User: The target is a DUF3168 domain-containing protein from Microbacteriaceae, possibly just one domain of it: MSDRITAAHELVADITNALEAAGLEDARATLNALEVPSGARHGVVVVSPPTLDFSSSWGDPTASWELHIIAGPPDNYLAAWERIDTIIDALVAGHINLKSAEPGQFQPTQGPALPAYTLTTHPLD

The starting design is a 63-residue minibinder: SDVEPYVVGGALLFRFRIGNQRIVVVVDPDEYDEDAEERIRRLLGEENFERFLERYRRFRRRR

Computed backbone of the complex, before any changes:
């Protein structure tokens, strides 16, 4: 129970360190999707709760994390995509154990939808 | 699951797959209004919007 919450905070810290190491000081990582700032110009990585797989006969589940990389501006997809791509490169260089990335959108309660990518991690992470 | 558990003081996170895109909708009930609803409807399309509304209204009733 608390072990996964601890792992979530550790993943946020690892992502933060990766962003800082790449010189992306204005980008941030968070567990809370409400902390995505209006416009998200510099980019935000939201860590979602993991998918757990209990198919092992020994009962130890594996966790696969979802990350949402969100960036503005909402009206210039290529600029936002470039920012997202830069963040992905930073996560790779920081050794975040990424498995896949899918394009998409992030719709905050107020304001327009923002370009986003949804990434998954390998189950061992 | 398409609906994240409600957290005290928190918001709901809804996830949809539309074509090749992953769509994430975040609803803060304290800020949700008709303009927000219309933006979500246009983003999701009518079918997914009806699924969204059903789940959101269920959440509001438990409050």
């Amino acid at each position: 129970m608390s072990d996964r919450i601890t792992a979530a905070h550790e993943l946020v810290a690892d992502i933060t360190n990766a962003l800082e190491a790449a010189g992306l000081e204005d980008a941030r990582a968070t567990l809370n999707a409400l902390e995505v700032p209006s416009g998200a110009r510099h980019g935000v990585v939201v860590v979602s709760p993991p998918t757990l797989d209990f198919s092992s006969s020994w009962g130890d589940p594996t966790a696969s994390w979802e990350l949402h990389i969100i960036a503005g501006p909402p009206d210039n997809y290529l600029a936002a995509w470039e920012r997202i791509d830069t963040i992905i490169d930073a996560l790779v260089a920081g050794h975040i154990n990424l498995k896949s990335a899918e394009p998409g959108q992030f719709q905050p309660t107020q304001g327009p939808a923002l370009p986003a990518y949804t990434l998954t991690t390998h189950p061992l992470d | 699951s398409d609906v994240e558990p409600y957290v005290v003081g928190g918001a709901l996170l809804f996830r949809f797959r539309i074509g090749n895109q992953r769509i994430v909708v975040v609803v803060d009930p304290d800020e949700y209004d008709e303009d927000a609803e219309e933006r979500i409807r246009r983003l999701l399309g009518e079918e997914n919007f009806e699924r969204f509304l059903e789940r959101y209204r269920r959440f509001r009733r438990r409050r």

How does it sit?

Advisor: Its third strand runs alongside a target strand, with binder R22, V24 and A26's starting counterpart, V26, making backbone hydrogen bonds along the stretch from P103 to T109. Binder R15, R17 and R22 form salt bridges with the target's E66 and E102, while R39 and L43, on the binder's helix, reach the target around Q107 to G111. All structures and binding changes here are computed, not measured.

User: The first step swaps L to K at position 13, where the binder's second strand grazes target A33 and S48. Tell me if that compromises binding.

Advisor: No, predicted binding is intact. The lysine hydrogen-bonds to target S48 and H68 and forms a salt bridge with E66. These bring no clear gain, perhaps because they only repay the cost of drawing a charge out of water. The starting design remains the best design so far, and a swap is kept only if it improves on the best.

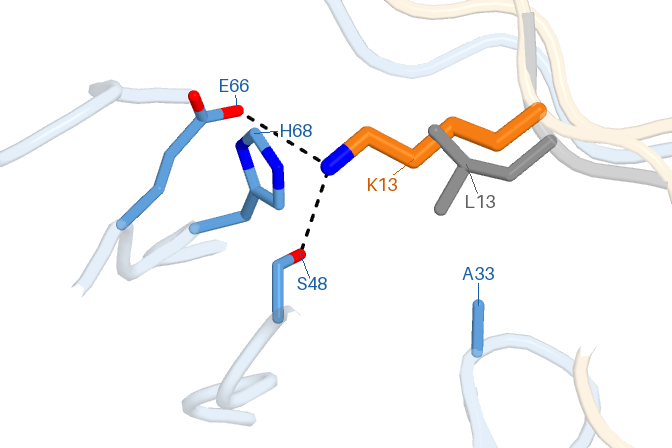
L to K at binder position 13 near target A33, S48, E66 and H68, with the old side chain gray, the new one orange and target residues blue. Each close-up shows one of several predicted models, with close polar atoms joined by dashes; a bond that most other predictions lack is treated as absent in the text.

User: Binder I23, in the third strand, rests against target Q105. For I to M at position 23, which way does binding move?

Advisor: Neither way, in the prediction. Methionine also rests against Q105, so one greasy side chain seems able to stand in for the other.

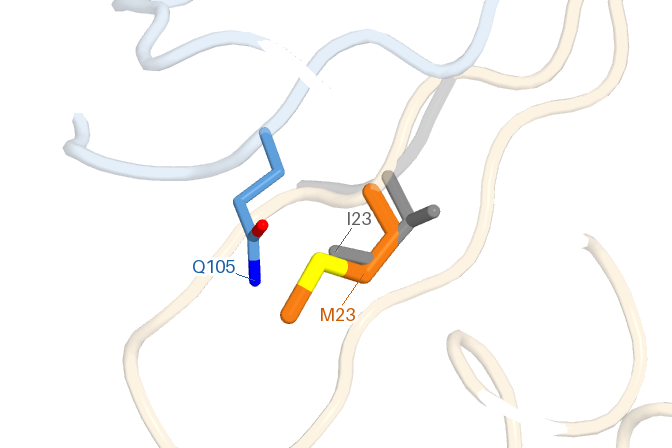
I to M at binder position 23, beside target Q105.

User: Binder R22 has salt bridges to target E66 and E102, touches T118, and bonds through its backbone to P103 and Q105. Does R to L at position 22 make the binder stickier?

Advisor: No, it is predicted to be about equally sticky. Leucine gives up the salt bridges but lies against E102 and T118 and keeps the backbone bonds, which may matter more than the charge.

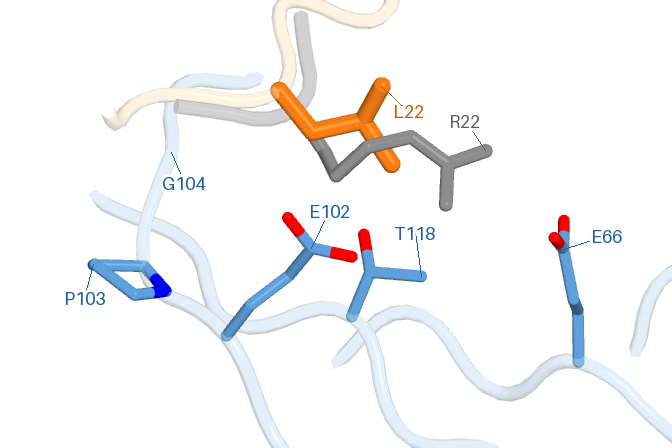
R to L at binder position 22, with target E66, E102, P103, G104 and T118.

User: Binder N20, in a loop, only brushes target P103. With N to D at position 20, would the binder hold on more firmly?

Advisor: No, the expected grip is about as firm as before. Aspartate skims P103 too, and its charge finds no partner on the target.

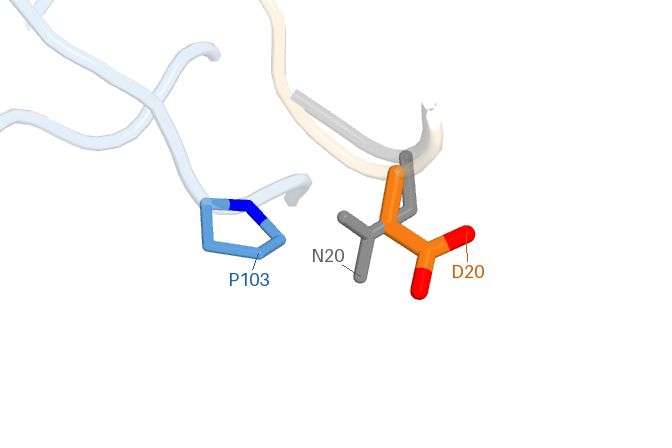
N to D at binder position 20, near target P103.

User: The binder's loop residue D33 has slight contact with target Q110. Judge D to N at position 33: does binding drop?

Advisor: No, modelled binding holds steady. Asparagine is just as marginal to Q110, so the lost charge probably contributed little.

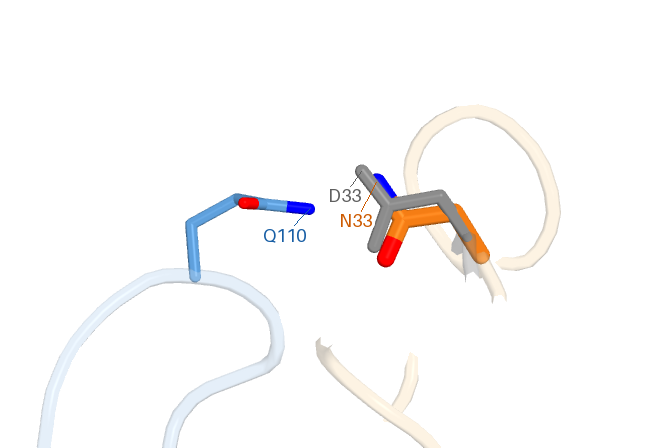
D to N at binder position 33, near target Q110.

User: Back at binder N20, on the fringe of target P103, tell me if N to R at position 20 compromises binding.

Advisor: No, binding is predicted to stay intact. Arginine also only grazes P103. Elsewhere, binder Y6 comes to touch target S48, with no evident benefit.

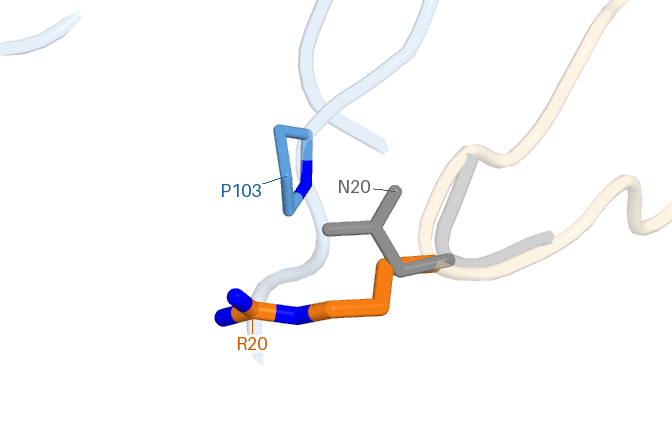
N to R at binder position 20, near target P103.

User: L43, on the binder's helix, leans against target Q107. For L to V at position 43, give the direction of any change.

Advisor: The prediction shows none. Valine still reaches Q107, so a smaller aliphatic side chain seems sufficient, even though binder Q21 loses its hydrogen bond to target Q105 and binder V25 slips off Q107.

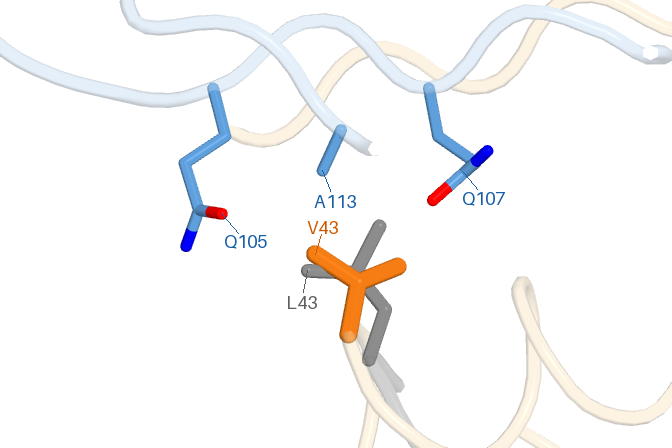
L to V at binder position 43, with target Q105, Q107 and A113.

User: Binder E4 lies in a loop, with no lasting target contact. Does E to Q at position 4 make it stickier?

Advisor: No, computed stickiness is about equal. Glutamine makes no stable contact either, so the position is probably too remote to matter.

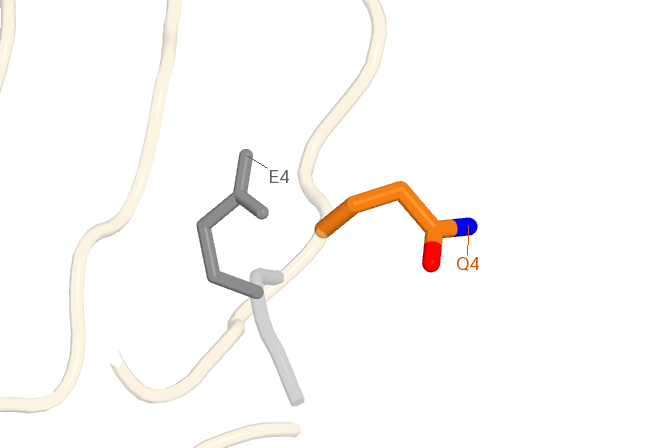
E to Q at binder position 4, with the old binder laid onto the new pose and no target residue close enough to draw.

User: Binder V27, in the third strand, just reaches target T109. Would V to R at position 27 give a firmer hold?

Advisor: No, the predicted hold is less firm. Arginine hydrogen-bonds to the backbone of T109, but binder V26 loses its own backbone bonds to that residue, and binder V24 leaves target H68. The new bond likely comes at the expense of the strand pairing.

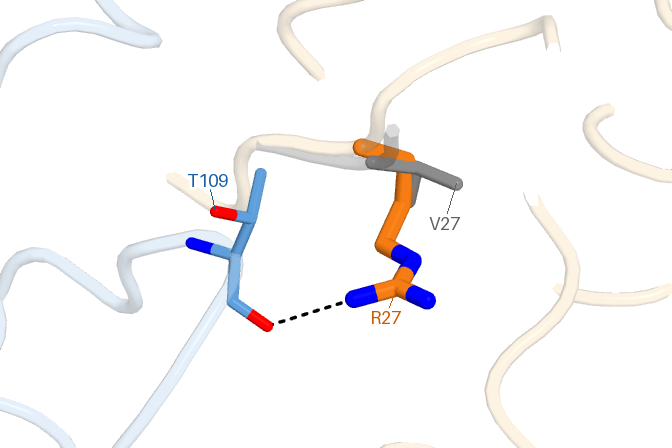
V to R at binder position 27, beside target T109.

User: A36, on the binder's helix, lightly touches target T109 and Q110. Judge A to V at position 36: does binding drop?

Advisor: Yes, predicted binding drops. Valine presses against T109, while binder E31 loses its packing against target Q110. The branched side chain may nudge that target loop out of position, and valine also suits a helix less well than alanine.

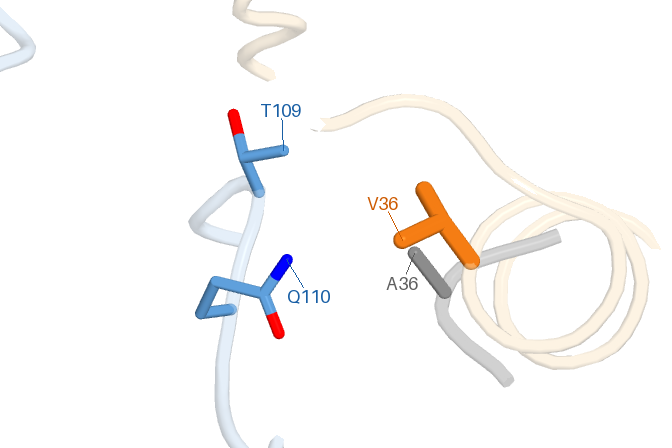
A to V at binder position 36, with target T109 and Q110.

User: Binder V25, in the third strand, sits against target Q107. Tell me if V to Y at position 25 compromises binding.

Advisor: Yes, predicted binding is severely compromised. The complex has no reliable modelled arrangement, so the tyrosine's contacts are unknown. A large ring may not fit here without disturbing the pairing strand, but that is conjecture.

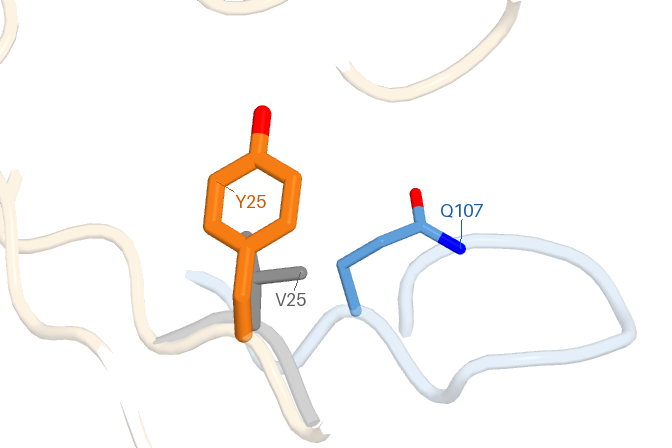
V to Y at binder position 25, with target Q107.

User: Return to binder L43 and its contact with target Q107. For L to F at position 43, which way does binding go?

Advisor: Downward: modelled binding deteriorates. Phenylalanine spreads across target Q105, Q107 and A113, but binder R39 loses its hydrogen bond to the backbone of target G111. The ring may shift the helix, so that touching more of the target gives a poorer fit.

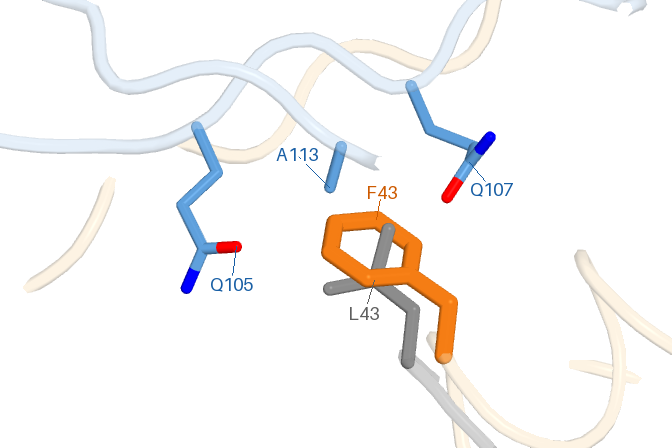
L to F at binder position 43, with target Q105, Q107 and A113.

User: Binder N20 skims target P103. Does N to K at position 20 make the binder stickier?

Advisor: No, it is expected to be about as sticky. Lysine stays at the edge of P103. With aspartate and arginine behaving alike, this position appears indifferent to charge.

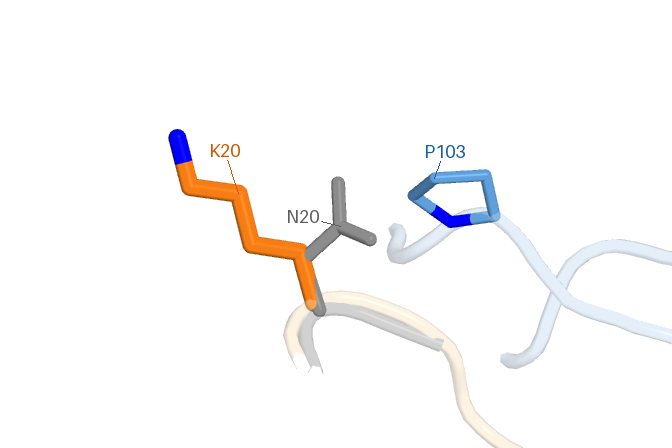
N to K at binder position 20, near target P103.

User: Take binder R22 again, bridging to target E66 and E102 and touching T118. Would R to A at position 22 make it hold more firmly?

Advisor: No, about as firmly as before, by prediction. Alanine loses those side-chain contacts and retains only the backbone bonds to target P103 and Q105. Together with leucine, it suggests that the main chain does the essential work here.

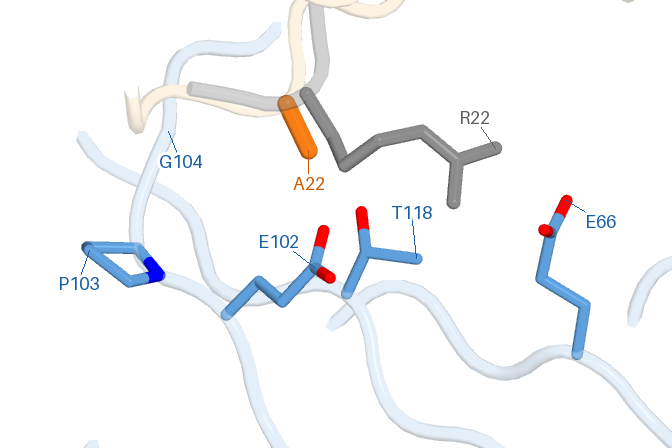
R to A at binder position 22, with target E66, E102, P103, G104 and T118.

User: Binder V26 nestles against target A33 and F106, and its backbone bonds to Q107 and T109. Judge V to A at position 26: does binding drop?

Advisor: No, predicted binding climbs, and this becomes the best design so far. Alanine lets go of A33 but keeps F106 and the backbone bonds. Binder Y6 and V8 now touch target S48 and P49, and the backbone of binder G9 hydrogen-bonds to target N32. Less bulk plausibly lets that side of the binder's sheet settle closer.

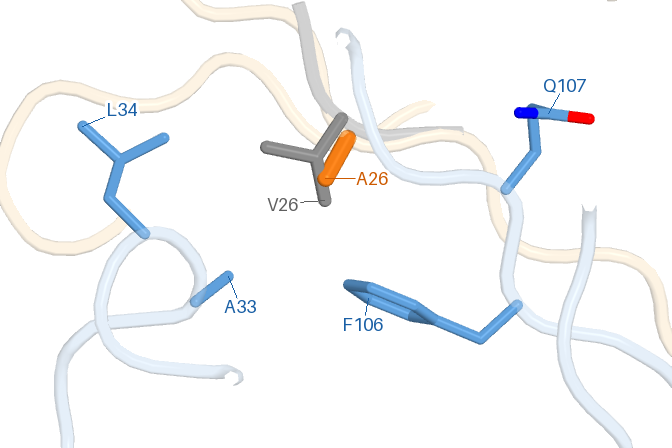
V to A at binder position 26, with target A33, L34, F106 and Q107.

User: With A26 in place, binder L43 still meets target Q107. Tell me if L to H at position 43 compromises binding.

Advisor: Yes, the prediction is weaker binding. Histidine hydrogen-bonds to target Q105 and Q107, but binder Q21 loses its bond to Q105, and binder R39 its bond to G111. That last loss also accompanies phenylalanine, suggesting that these rings displace the helix whether polar or not.

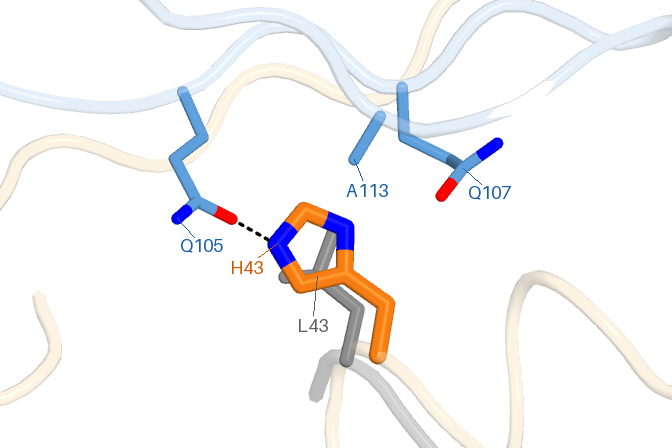
L to H at binder position 43, with target Q105, Q107 and A113.

User: Binder R15, in the second strand, forms a salt bridge with target E66. For R to Q at position 15, indicate the direction of any change.

Advisor: Upward: predicted binding improves, so the best design so far now carries both A26 and Q15. Glutamine hydrogen-bonds to E66, and binder R22 picks up a salt bridge to target E102, although the contacts of binder Y6 with S48 and G9 with N32 disappear. A shorter, neutral partner may ease crowding among the binder's arginines, but the contacts don't settle the reason.

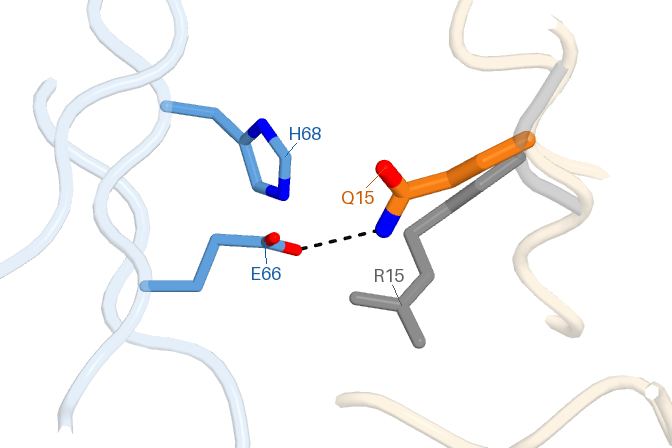
R to Q at binder position 15, with target E66 and H68.

User: In this design too, binder L43 rests against target Q107. Does L to V at position 43 make it stickier now?

Advisor: No, modelled stickiness is again about the same. Valine keeps the Q107 contact with nothing else changing, which supports a preference for modest aliphatic side chains. Leucine stays.

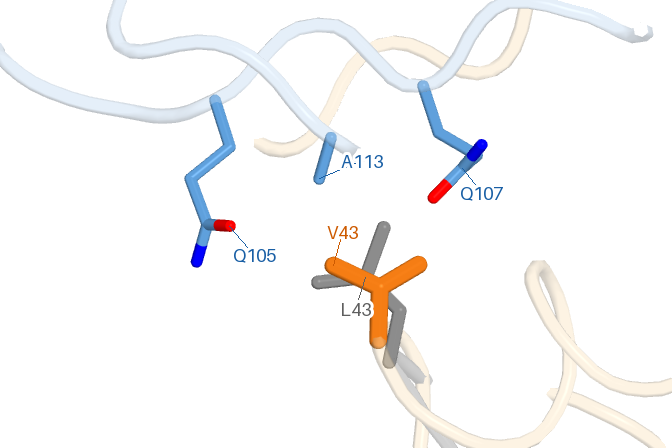
L to V at binder position 43, shown with target Q105, Q107 and A113.

User: Binder A36 now lies against target T109. With A to Y at position 36, would the binder hold on more firmly?

Advisor: No, it is predicted to hold about as firmly, so alanine stays. Tyrosine covers target Q107 and T109 and hydrogen-bonds to the backbone of P108, but binder A26 loses its backbone bonds to T109. Those gains and losses may cancel. Since the smaller valine does harm, albeit in an earlier design, size alone doesn't explain this position.

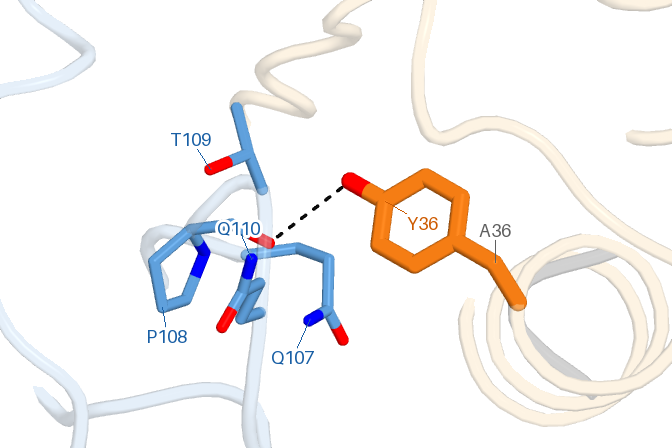
A to Y at binder position 36, with target Q107, P108, T109 and Q110.

User: Which design comes out best overall?

Advisor: The one with V to A at position 26 and R to Q at position 15. It is predicted to bind better than the start, with a confidently modelled interface. Its sequence is: SDVEPYVVGGALLFQFRIGNQRIVVAVDPDEYDEDAEERIRRLLGEENFERFLERYRRFRRRR

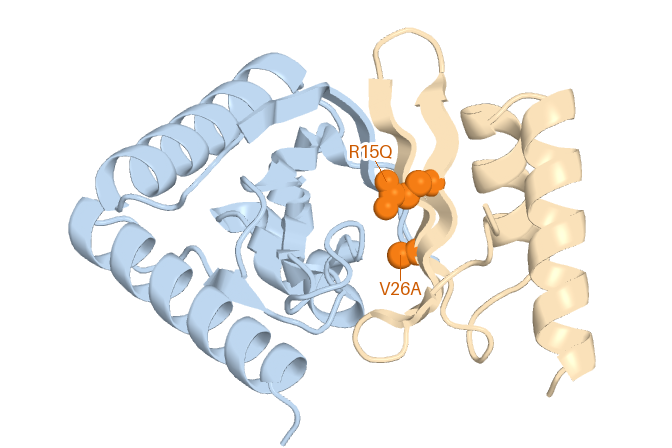
The whole final complex, with the target pale blue, the binder pale orange and the side chains that differ from the start as orange spheres.

User: What does this target want from a binder?

Advisor: The predictions favor a well-seated strand, with the backbone of binder positions 22, 24 and 26 paired along target P103 to T109. Against target F106, they favor valine at 24, as in the start, and a small alanine at 26. At binder position 15, neutral glutamine suits target E66 better than arginine does. On the helix, they favor leucine or valine at 43 against target Q107, with R39 still reaching the backbone of T109 and G111, and neither replacement at 36 beats alanine.

There is latitude in the side chains at binder positions 4, 13, 20, 22, 23 and 33, at least for the swaps tried. The predictions argue against tyrosine at 25 above all, and also against arginine at 27, valine at 36, and phenylalanine or histidine at 43. An extra contact is not expected to help when it costs the existing hydrogen bonds to the target's T109 to G111 loop.